# Shaping a minibinder against a sigma-70 family protein

The target was a sigma-70 family RNA polymerase sigma factor from an Acidimicrobiales bacterium.

Target sequence: MTTPDADEDDRLFAELYPALRRFAAVVAADDLDPDDLLQEAVVRTLRRGPLHRLDAPGPYLRTAMAHLAANHDRQRGRERRAHERIAASNDVGAPPAYPSDLDDLALLSSHDRAVLYLADVERLPLAEVARILGTSTTNARARASRARRRLARTLAQGADR

Starting minibinder: MEIDEETVRSLLAIIVAVAKKNGLSMEEVFEEVVEFFPGYDKEDVRKWFDEAEKEYDKSLLSL

Backbone model:
Amino acid sequence: MTTPDADEDDRLFAELYPALRRFAAVVAADDLDPDDLLQEAVVRTLRRGPLHRLDAPGPYLRTAMAHLAANHDRQRGRERRAHERIAASNDVGAPPAYPSDLDDLALLSSHDRAVLYLADVERLPLAEVARILGTSTTNARARASRARRRLARTLAQGADR
Amino acid sequence: MEIDEETVRSLLAIIVAVAKKNGLSMEEVFEEVVEFFPGYDKEDVRKWFDEAEKEYDKSLLSL
Repeated sequence: MTTPDADEDDRLFAELYPALRRFAAVVAADDLDPDDLLQEAVVRTLRRGPLHRLDAPGPYLRTAMAHLAANHDRQRGRERRAHERIAASNDVGAPPAYPSDLDDLALLSSHDRAVLYLADVERLPLAEVARILGTSTTNARARASRARRRLARTLAQGADR
Repeated sequence: MEIDEETVRSLLAIIVAVAKKNGLSMEEVFEEVVEFFPGYDKEDVRKWFDEAEKEYDKSLLSL
């Protein structure tokens, strides 16, 4: 059964969807489907009320996605550390995972993408970036600076050709 | 092809922002960027790159 609220929400969501899906792809780690992330954020938001009643539904949904992605990353980190303890006890070292997080195919890790997207594309204050990503302002600044420097070097090397 | 279209567009937005902040030649950056995404037509990458640059310049006006 379709209600007037549901019809209005469908139109609003269709307008917001391209930007929201891009943001989902920015904040989702490699093992998190951006479509699942966006869907979960929408479902949780709708439990509280229609989207069209929110003052700023786009920003609200982006914050919800960032928080869900941060929770996912914390769970993944706990699981990885547990597996590393088991591997260490077996005297066979697990390979470091962080080089794949900096995969050349994506130029940046998903975490570095999120930091630069929020700070340099969305131009949010670093305190807001840190709040969204669940880290300190000092850590967000340092990561943004390092990621920005790495990317600029790569782009400058290509430009010199 | 490992990178979907939305990820490419988000990377282009980031690349444009960083390139602009560092005063790089945007045409030279575009030619390098096309090589990062060999699974995509150059015309599509150009369109998305130009859109990202337009959006970046527009965001400066809101400051």

Every structure and outcome here was predicted by computer, and none was measured at the bench.

## 1. Positions 35 and 56

We begin with two binder substitutions: glutamate 35 to lysine and tyrosine 56 to histidine. Glu35 had no steady partner, while Tyr56 hydrogen-bonded to the target's Arg123.

The variant ranked better and became the parent, the design to beat. Lys35 only grazed target Gly158, and His56 only grazed Arg123, so the contacts hardly explain the gain.

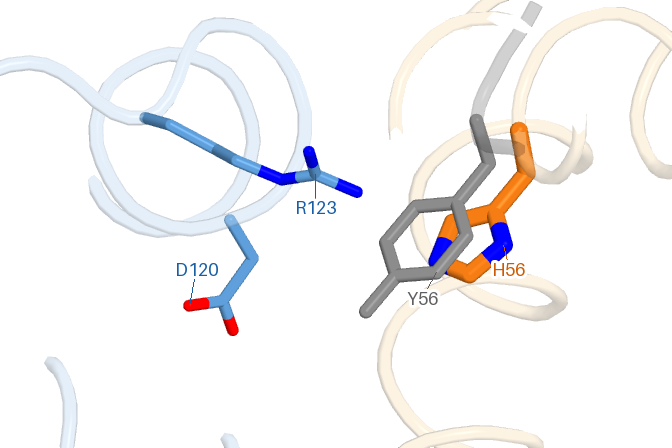
Tyrosine 56 to histidine, with the old side chain gray, the new one orange, and target Asp120 and Arg123 blue. In every panel, a dashed line is a polar contact in that particular model; the discussion ignores those that don't recur across predictions.

## 2. Positions 6, 18, 32 and 60

Next came glutamate 6 to asparagine, valine 18 to isoleucine, glutamate 32 to proline and leucine 60 to phenylalanine. On the target, Glu6 had touched Arg22; Val18, Arg148, Leu151 and Ala152; Glu32, Leu155 and Gly158; and Leu60, Arg123.

This was a predicted loss. Ile18 traded Arg148 for Asp120, and Pro32 let go of Leu155. Proline may also have strained the binder's second helix.

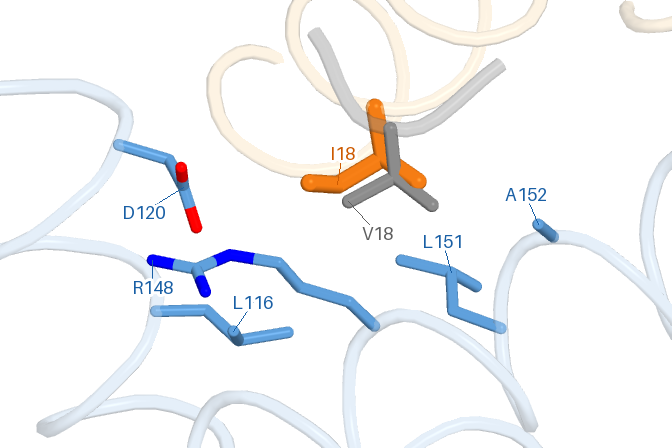
Valine 18 to isoleucine, beside target Asp120, Arg148, Leu151 and Ala152.

## 3. Positions 10 and 14

Now take serine 10 to asparagine with isoleucine 14 to valine. Ser10 had brushed the target's Val26 and Tyr117, and Ile14 lay against Arg113, Leu116 and Tyr117.

The pair ranked worse. Asn10 hydrogen-bonded to the backbone of target Arg22, while the shorter Val14 lost Arg113. We cannot tell which mattered.

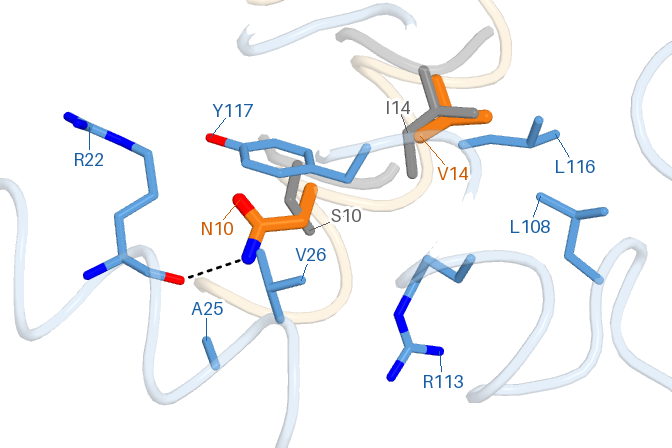
Serine 10 to asparagine and isoleucine 14 to valine, near target Arg22, Val26, Arg113 and Tyr117.

## 4. Positions 14, 21, 29 and 60

This variant changed isoleucine 14 to glutamate, lysine 21 to glutamine, valine 29 to asparagine and leucine 60 to aspartate. Ile14 sat by the target's Leu116 and Tyr117, Lys21 formed a salt bridge with Asp120, Val29 met Leu155, and Leu60 met Arg123.

It ranked far worse, with no reliable binding arrangement. Burying polar groups where hydrocarbon had been was probably costly.

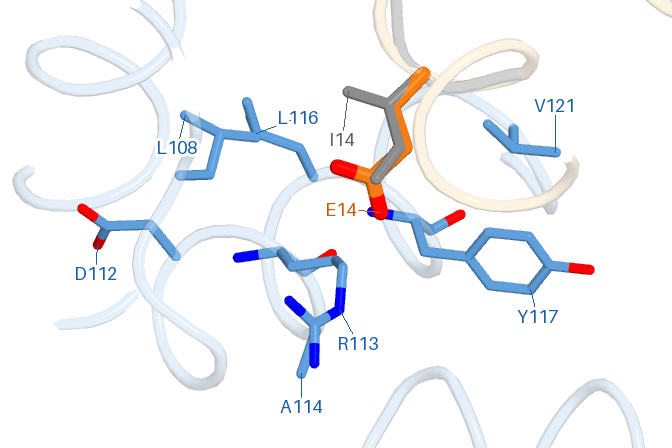
Isoleucine 14 to glutamate, overlaid on the parent's pose, near target Arg113, Leu116 and Tyr117.

## 5. Positions 6, 13, 19 and 36

Here we had glutamate 6 to arginine, alanine 13 to serine, alanine 19 to leucine and phenylalanine 36 to isoleucine. Their target partners had been, respectively, Arg22, Val121, Leu155 (lightly), and a patch of Ala106, Leu107 and Thr154.

A large predicted loss followed, and the binder could not be placed confidently. One suspect was Arg6, bringing positive charge toward the target's arginines.

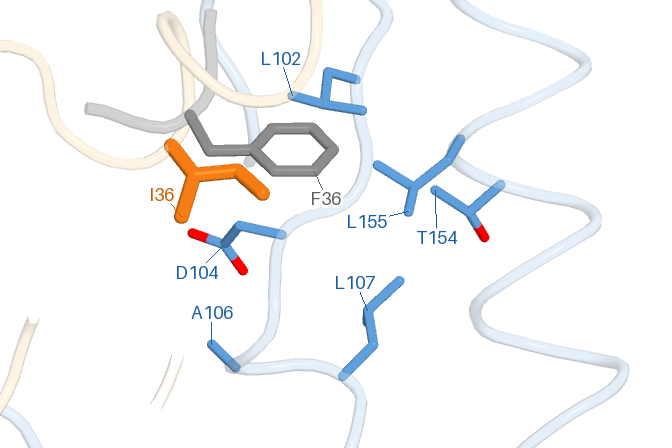
Phenylalanine 36 to isoleucine, near target Ala106, Leu107 and Thr154.

## 6. Positions 3, 6, 7 and 10

Consider isoleucine 3 to lysine, glutamate 6 to phenylalanine, threonine 7 to isoleucine and serine 10 to asparagine. Ile3 had no lasting contact, Glu6 touched target Arg22, Thr7 skimmed Ala25, and Ser10 skimmed Val26 and Tyr117.

This set ranked better and became the parent. Lys3 formed salt bridges with target Asp33 and Asp35, Phe6 spread across Arg21, Arg22 and Ala25, Ile7 reached Pro34, and Asn10 met Arg22. Together, matched charges and broader packing probably outweighed binder Asp4's lost salt bridge to Arg21.

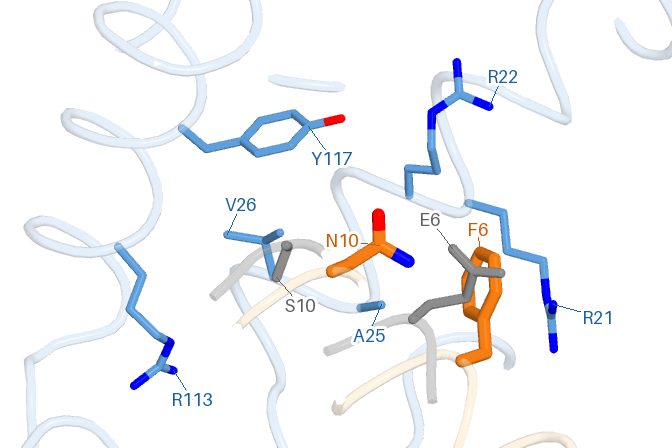
Glutamate 6 to phenylalanine and serine 10 to asparagine, beside target Arg21, Arg22, Ala25 and Val26.

## 7. Positions 10 and 21

What about asparagine 10 to aspartate with lysine 21 to histidine? Asn10 rested on the target's Arg22, and Lys21 on Arg148, despite their like charges.

The predicted loss was large. Asp10 gained a salt bridge to Arg22, but His21 found no steady partner, and binder Lys3 lost its bridge to target Asp35. The new ion pair apparently could not compensate.

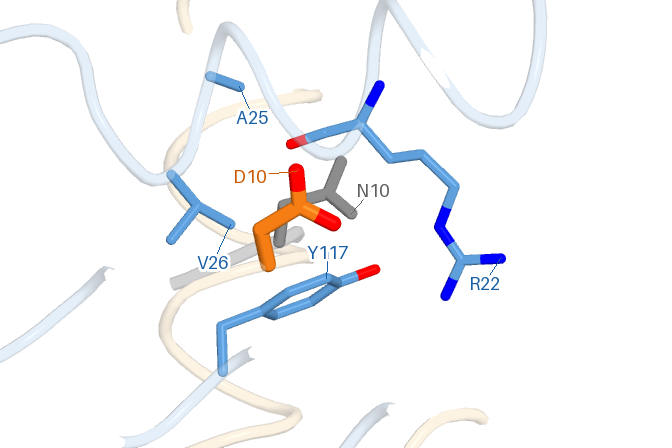
Asparagine 10 to aspartate, near target Arg22, Val26 and Tyr117.

## 8. Positions 36 and 60

Phenylalanine 36 to isoleucine returned, now with leucine 60 to methionine. Phe36 had been touching target Leu105 and Thr154, and Leu60 touched Arg123.

The result was a predicted gain, and a new parent. Ile36 moved to target Asp104, Met60 kept Arg123, and binder Leu63 joined it there, perhaps cradling the arginine better. So Ile36 was probably not variant 5's problem.

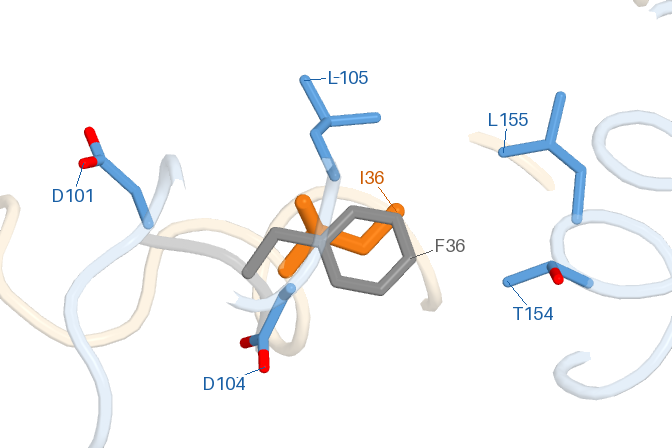
Phenylalanine 36 to isoleucine, beside target Asp104, Leu105 and Thr154.

## 9. Positions 14 and 30

Isoleucine 14 to valine was then paired with phenylalanine 30 to methionine. Ile14 contacted the target's Val26, Arg113, Leu116 and Tyr117; Phe30 had no regular partner there.

The ranking was essentially unchanged, and the parent stayed. Val14 exchanged Arg113 for Val121, and Met30 remained off the interface. A smaller hydrophobic residue at 14 seemed tolerable in this setting.

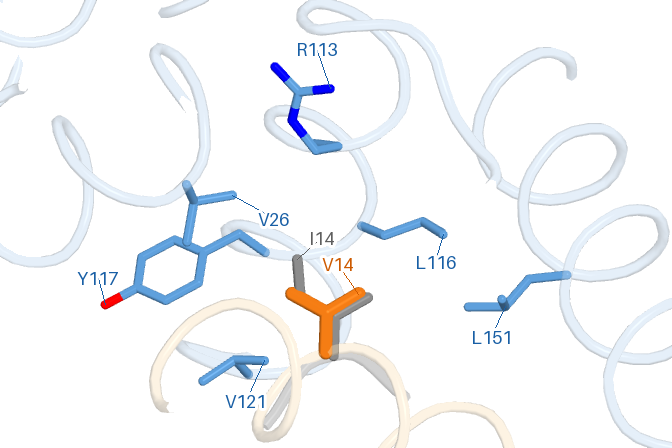
Isoleucine 14 to valine, among target Val26, Arg113, Leu116, Tyr117 and Val121.

## 10. Positions 13, 17, 18 and 22

Along the first helix came alanine 13 to glutamate, alanine 17 to glutamine, valine 18 to aspartate and asparagine 22 to glutamine. Ala13 faced target Val121, Ala17 faced Asp120, Val18 faced Arg148, Leu151 and Ala152, and Asn22 shared Ala152.

The variant ranked far worse, its docking uncertain. Longer side chains may have crowded the alanine sites, and Asp18 would have brought charge against Leu151.

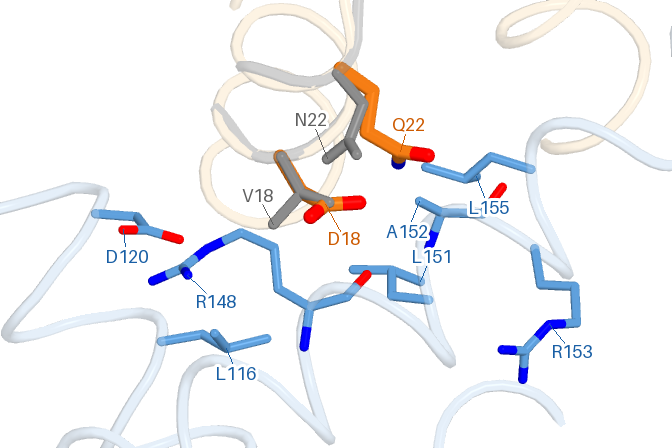
Valine 18 to aspartate and asparagine 22 to glutamine, overlaid on the parent's pose, near target Arg148, Leu151 and Ala152.

## 11. Positions 6 and 15

Next, phenylalanine 6 to alanine accompanied isoleucine 15 to phenylalanine. Phe6 covered the target's Arg21, Arg22 and Ala25, while Ile15 met Leu105 and Leu155.

Here the predicted loss was steep. Ala6 only grazed Ala25, and Phe15 left Leu105 for Ala106 and Leu151, keeping Leu155. Binder Ile7, Leu11 and Ile14 also shed contacts, suggesting a less snug helix.

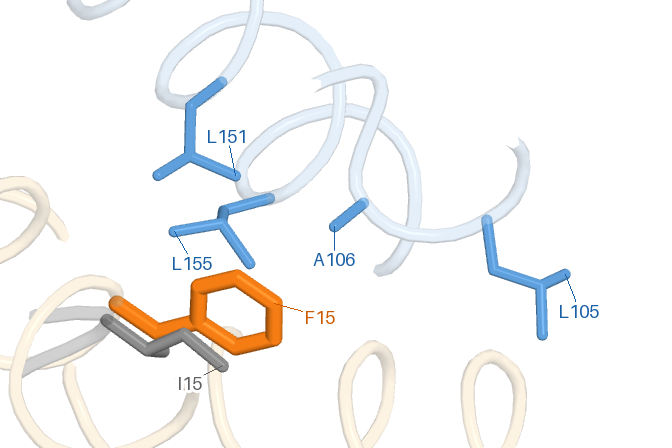
Isoleucine 15 to phenylalanine, beside target Leu105, Ala106, Leu151 and Leu155.

## 12. Positions 6 and 29

Then came phenylalanine 6 to aspartate and valine 29 to phenylalanine. Phe6 lay across target Arg21, Arg22 and Ala25, and Val29 against Leu155.

This ranked far worse, without a trustworthy pose. Aspartate matched the arginines in charge but probably could not replace the ring's surface, and Phe29 may have been too bulky.

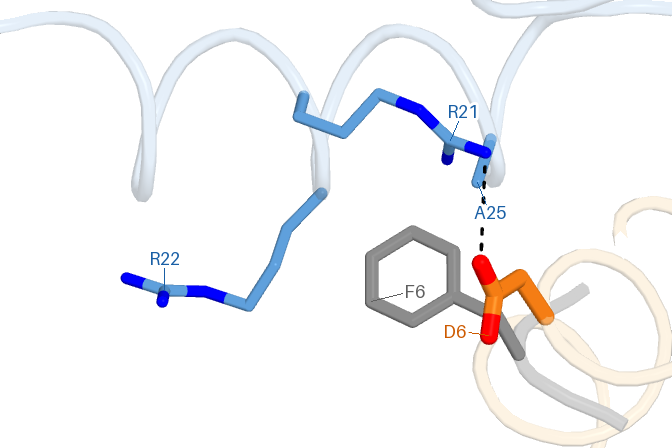
Phenylalanine 6 to aspartate, near target Arg21, Arg22 and Ala25.

## 13. Positions 29 and 37

Now look at valine 29 to tyrosine with phenylalanine 37 to leucine. Val29 touched the target's Leu155, and Phe37 brushed Asp101.

We saw a large predicted loss. Tyr29 kept Leu155 and Leu37 reached target Leu105, while binder Val18 lost Ala152. These modest shifts explain little; the binder's own packing may have suffered.

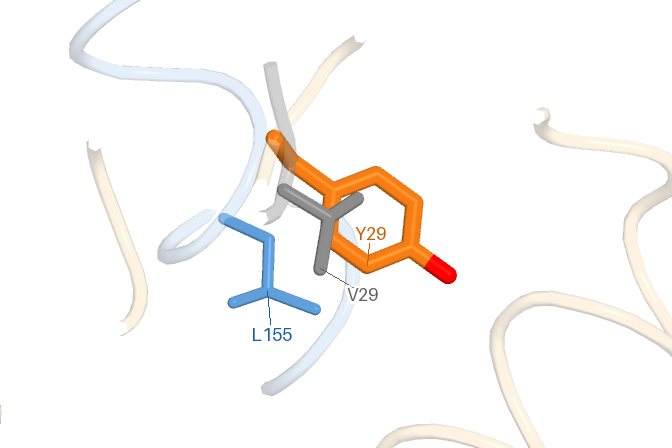
Valine 29 to tyrosine, beside target Leu155.

## 14. Positions 22 and 60

The substitutions here were asparagine 22 to tryptophan and methionine 60 to tyrosine. Their target partners had been Ala152 and Arg123, respectively.

The pair ranked far below the parent. Yet both partners remained, and Trp22 added target Arg148 and Arg149. Contacts alone do not account for this one.

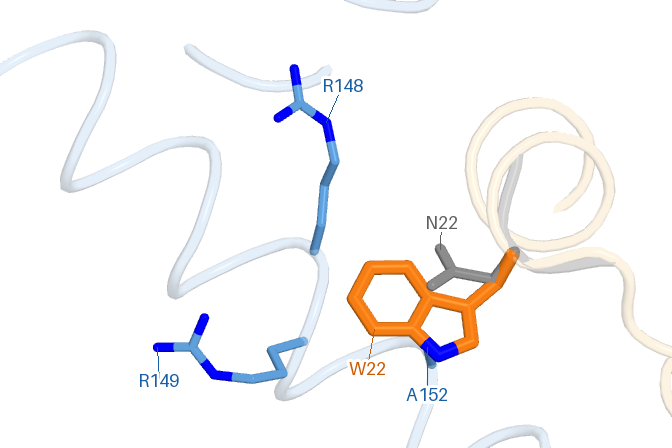
Asparagine 22 to tryptophan, near target Arg148, Arg149 and Ala152.

## 15. Positions 7 and 36

Take isoleucine 7 to aspartate and isoleucine 36 to valine. Ile7 leaned on the target's Pro34, and Ile36 on Asp104.

The outcome was a heavy predicted loss. Asp7 gave up Pro34 and sat near target Asp30, while Val36 shifted to Leu105. Lost packing and repulsion between the aspartates were plausible causes.

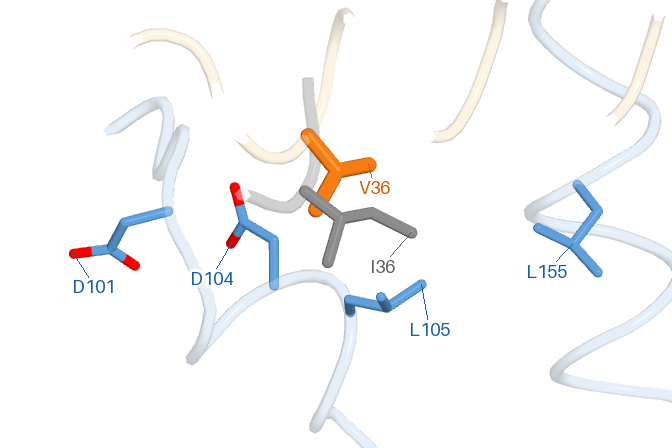
Isoleucine 36 to valine, beside target Asp104 and Leu105.

## 16. Positions 11, 18, 38 and 63

This variant combined leucine 11 to isoleucine, valine 18 to phenylalanine, proline 38 to isoleucine and leucine 63 to alanine. On the target, Leu11 met Val26 and Leu105; Val18, Arg148, Leu151 and Ala152; Pro38, Tyr98; and Leu63, Arg123.

It ranked far worse. The binder shifted, perhaps pushed by Phe18, which now also reached Leu155. Ile11 moved to Ala106 and Arg113, Ile38 lost Tyr98, and Ala63 scarcely reached Arg123.

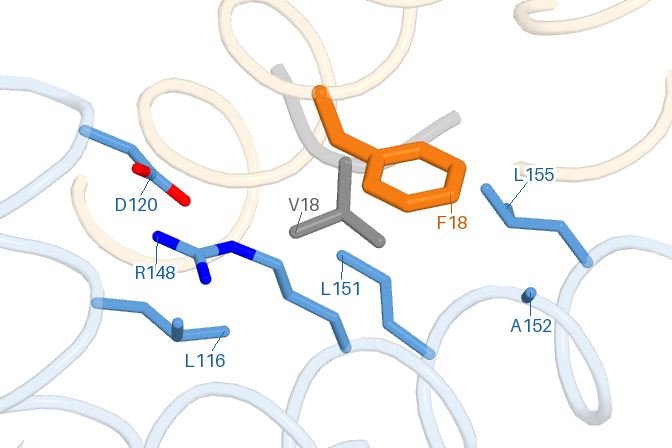
Valine 18 to phenylalanine, among target Arg148, Leu151, Ala152 and Leu155.

## 17. Positions 10, 11, 18 and 36

Here we had asparagine 10 to aspartate, leucine 11 to phenylalanine, valine 18 to lysine and isoleucine 36 to threonine. Asn10 touched target Arg22; Leu11, Val26 and Leu105; Val18, Arg148, Leu151 and Ala152; and Ile36, Asp104.

The predicted loss was large, and no convincing complex emerged. Lys18 may have fitted poorly, burying a positive charge beside Arg148.

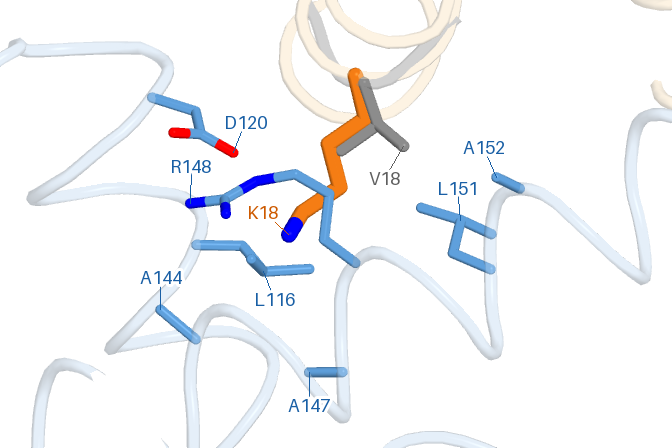
Valine 18 to lysine, overlaid on the parent's pose, near target Arg148, Leu151 and Ala152.

## What this target wants

The best design was variant 8, carrying the substitutions of variants 1 and 6 along with its own. It ranked far better than the start, with a confidently predicted interface.

Final sequence: MEKDEFIVRNLLAIIVAVAKKNGLSMEEVFEEVVKIFPGYDKEDVRKWFDEAEKEHDKSMLSL

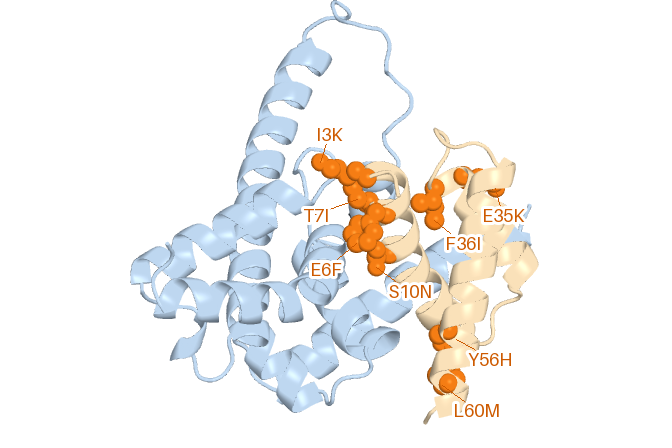
The final complex, with the target pale blue, the binder pale orange and side chains changed from the start as orange spheres.

Because substitutions always came in groups, our lessons are inferences. The binder's first helix carried most of the interface. There the predictions favored Lys3 beside the target's Asp33 and Asp35, an aromatic Phe6 across Arg21 and Arg22, and a hydrophobic Ile7 on Pro34. Further along, they favored aliphatic residues at binder positions 11, 14, 15 and 18, facing target Val26, Leu105, Leu116, Tyr117, Leu151 and Leu155, with small alanines at 13 and 17.

Elsewhere, the favored design kept a compact Val29 on target Leu155, Ile36 by Asp104, and Met60 and Leu63 around Arg123.

The predictions argued against charge at binder positions 14 and 18, aspartate at 6, 7 or 10, and aromatic bulk at 11, 15, 18, 22, 29 or 60. Extra contacts did not guarantee a predicted gain; side chains had to suit their sites in both size and chemistry.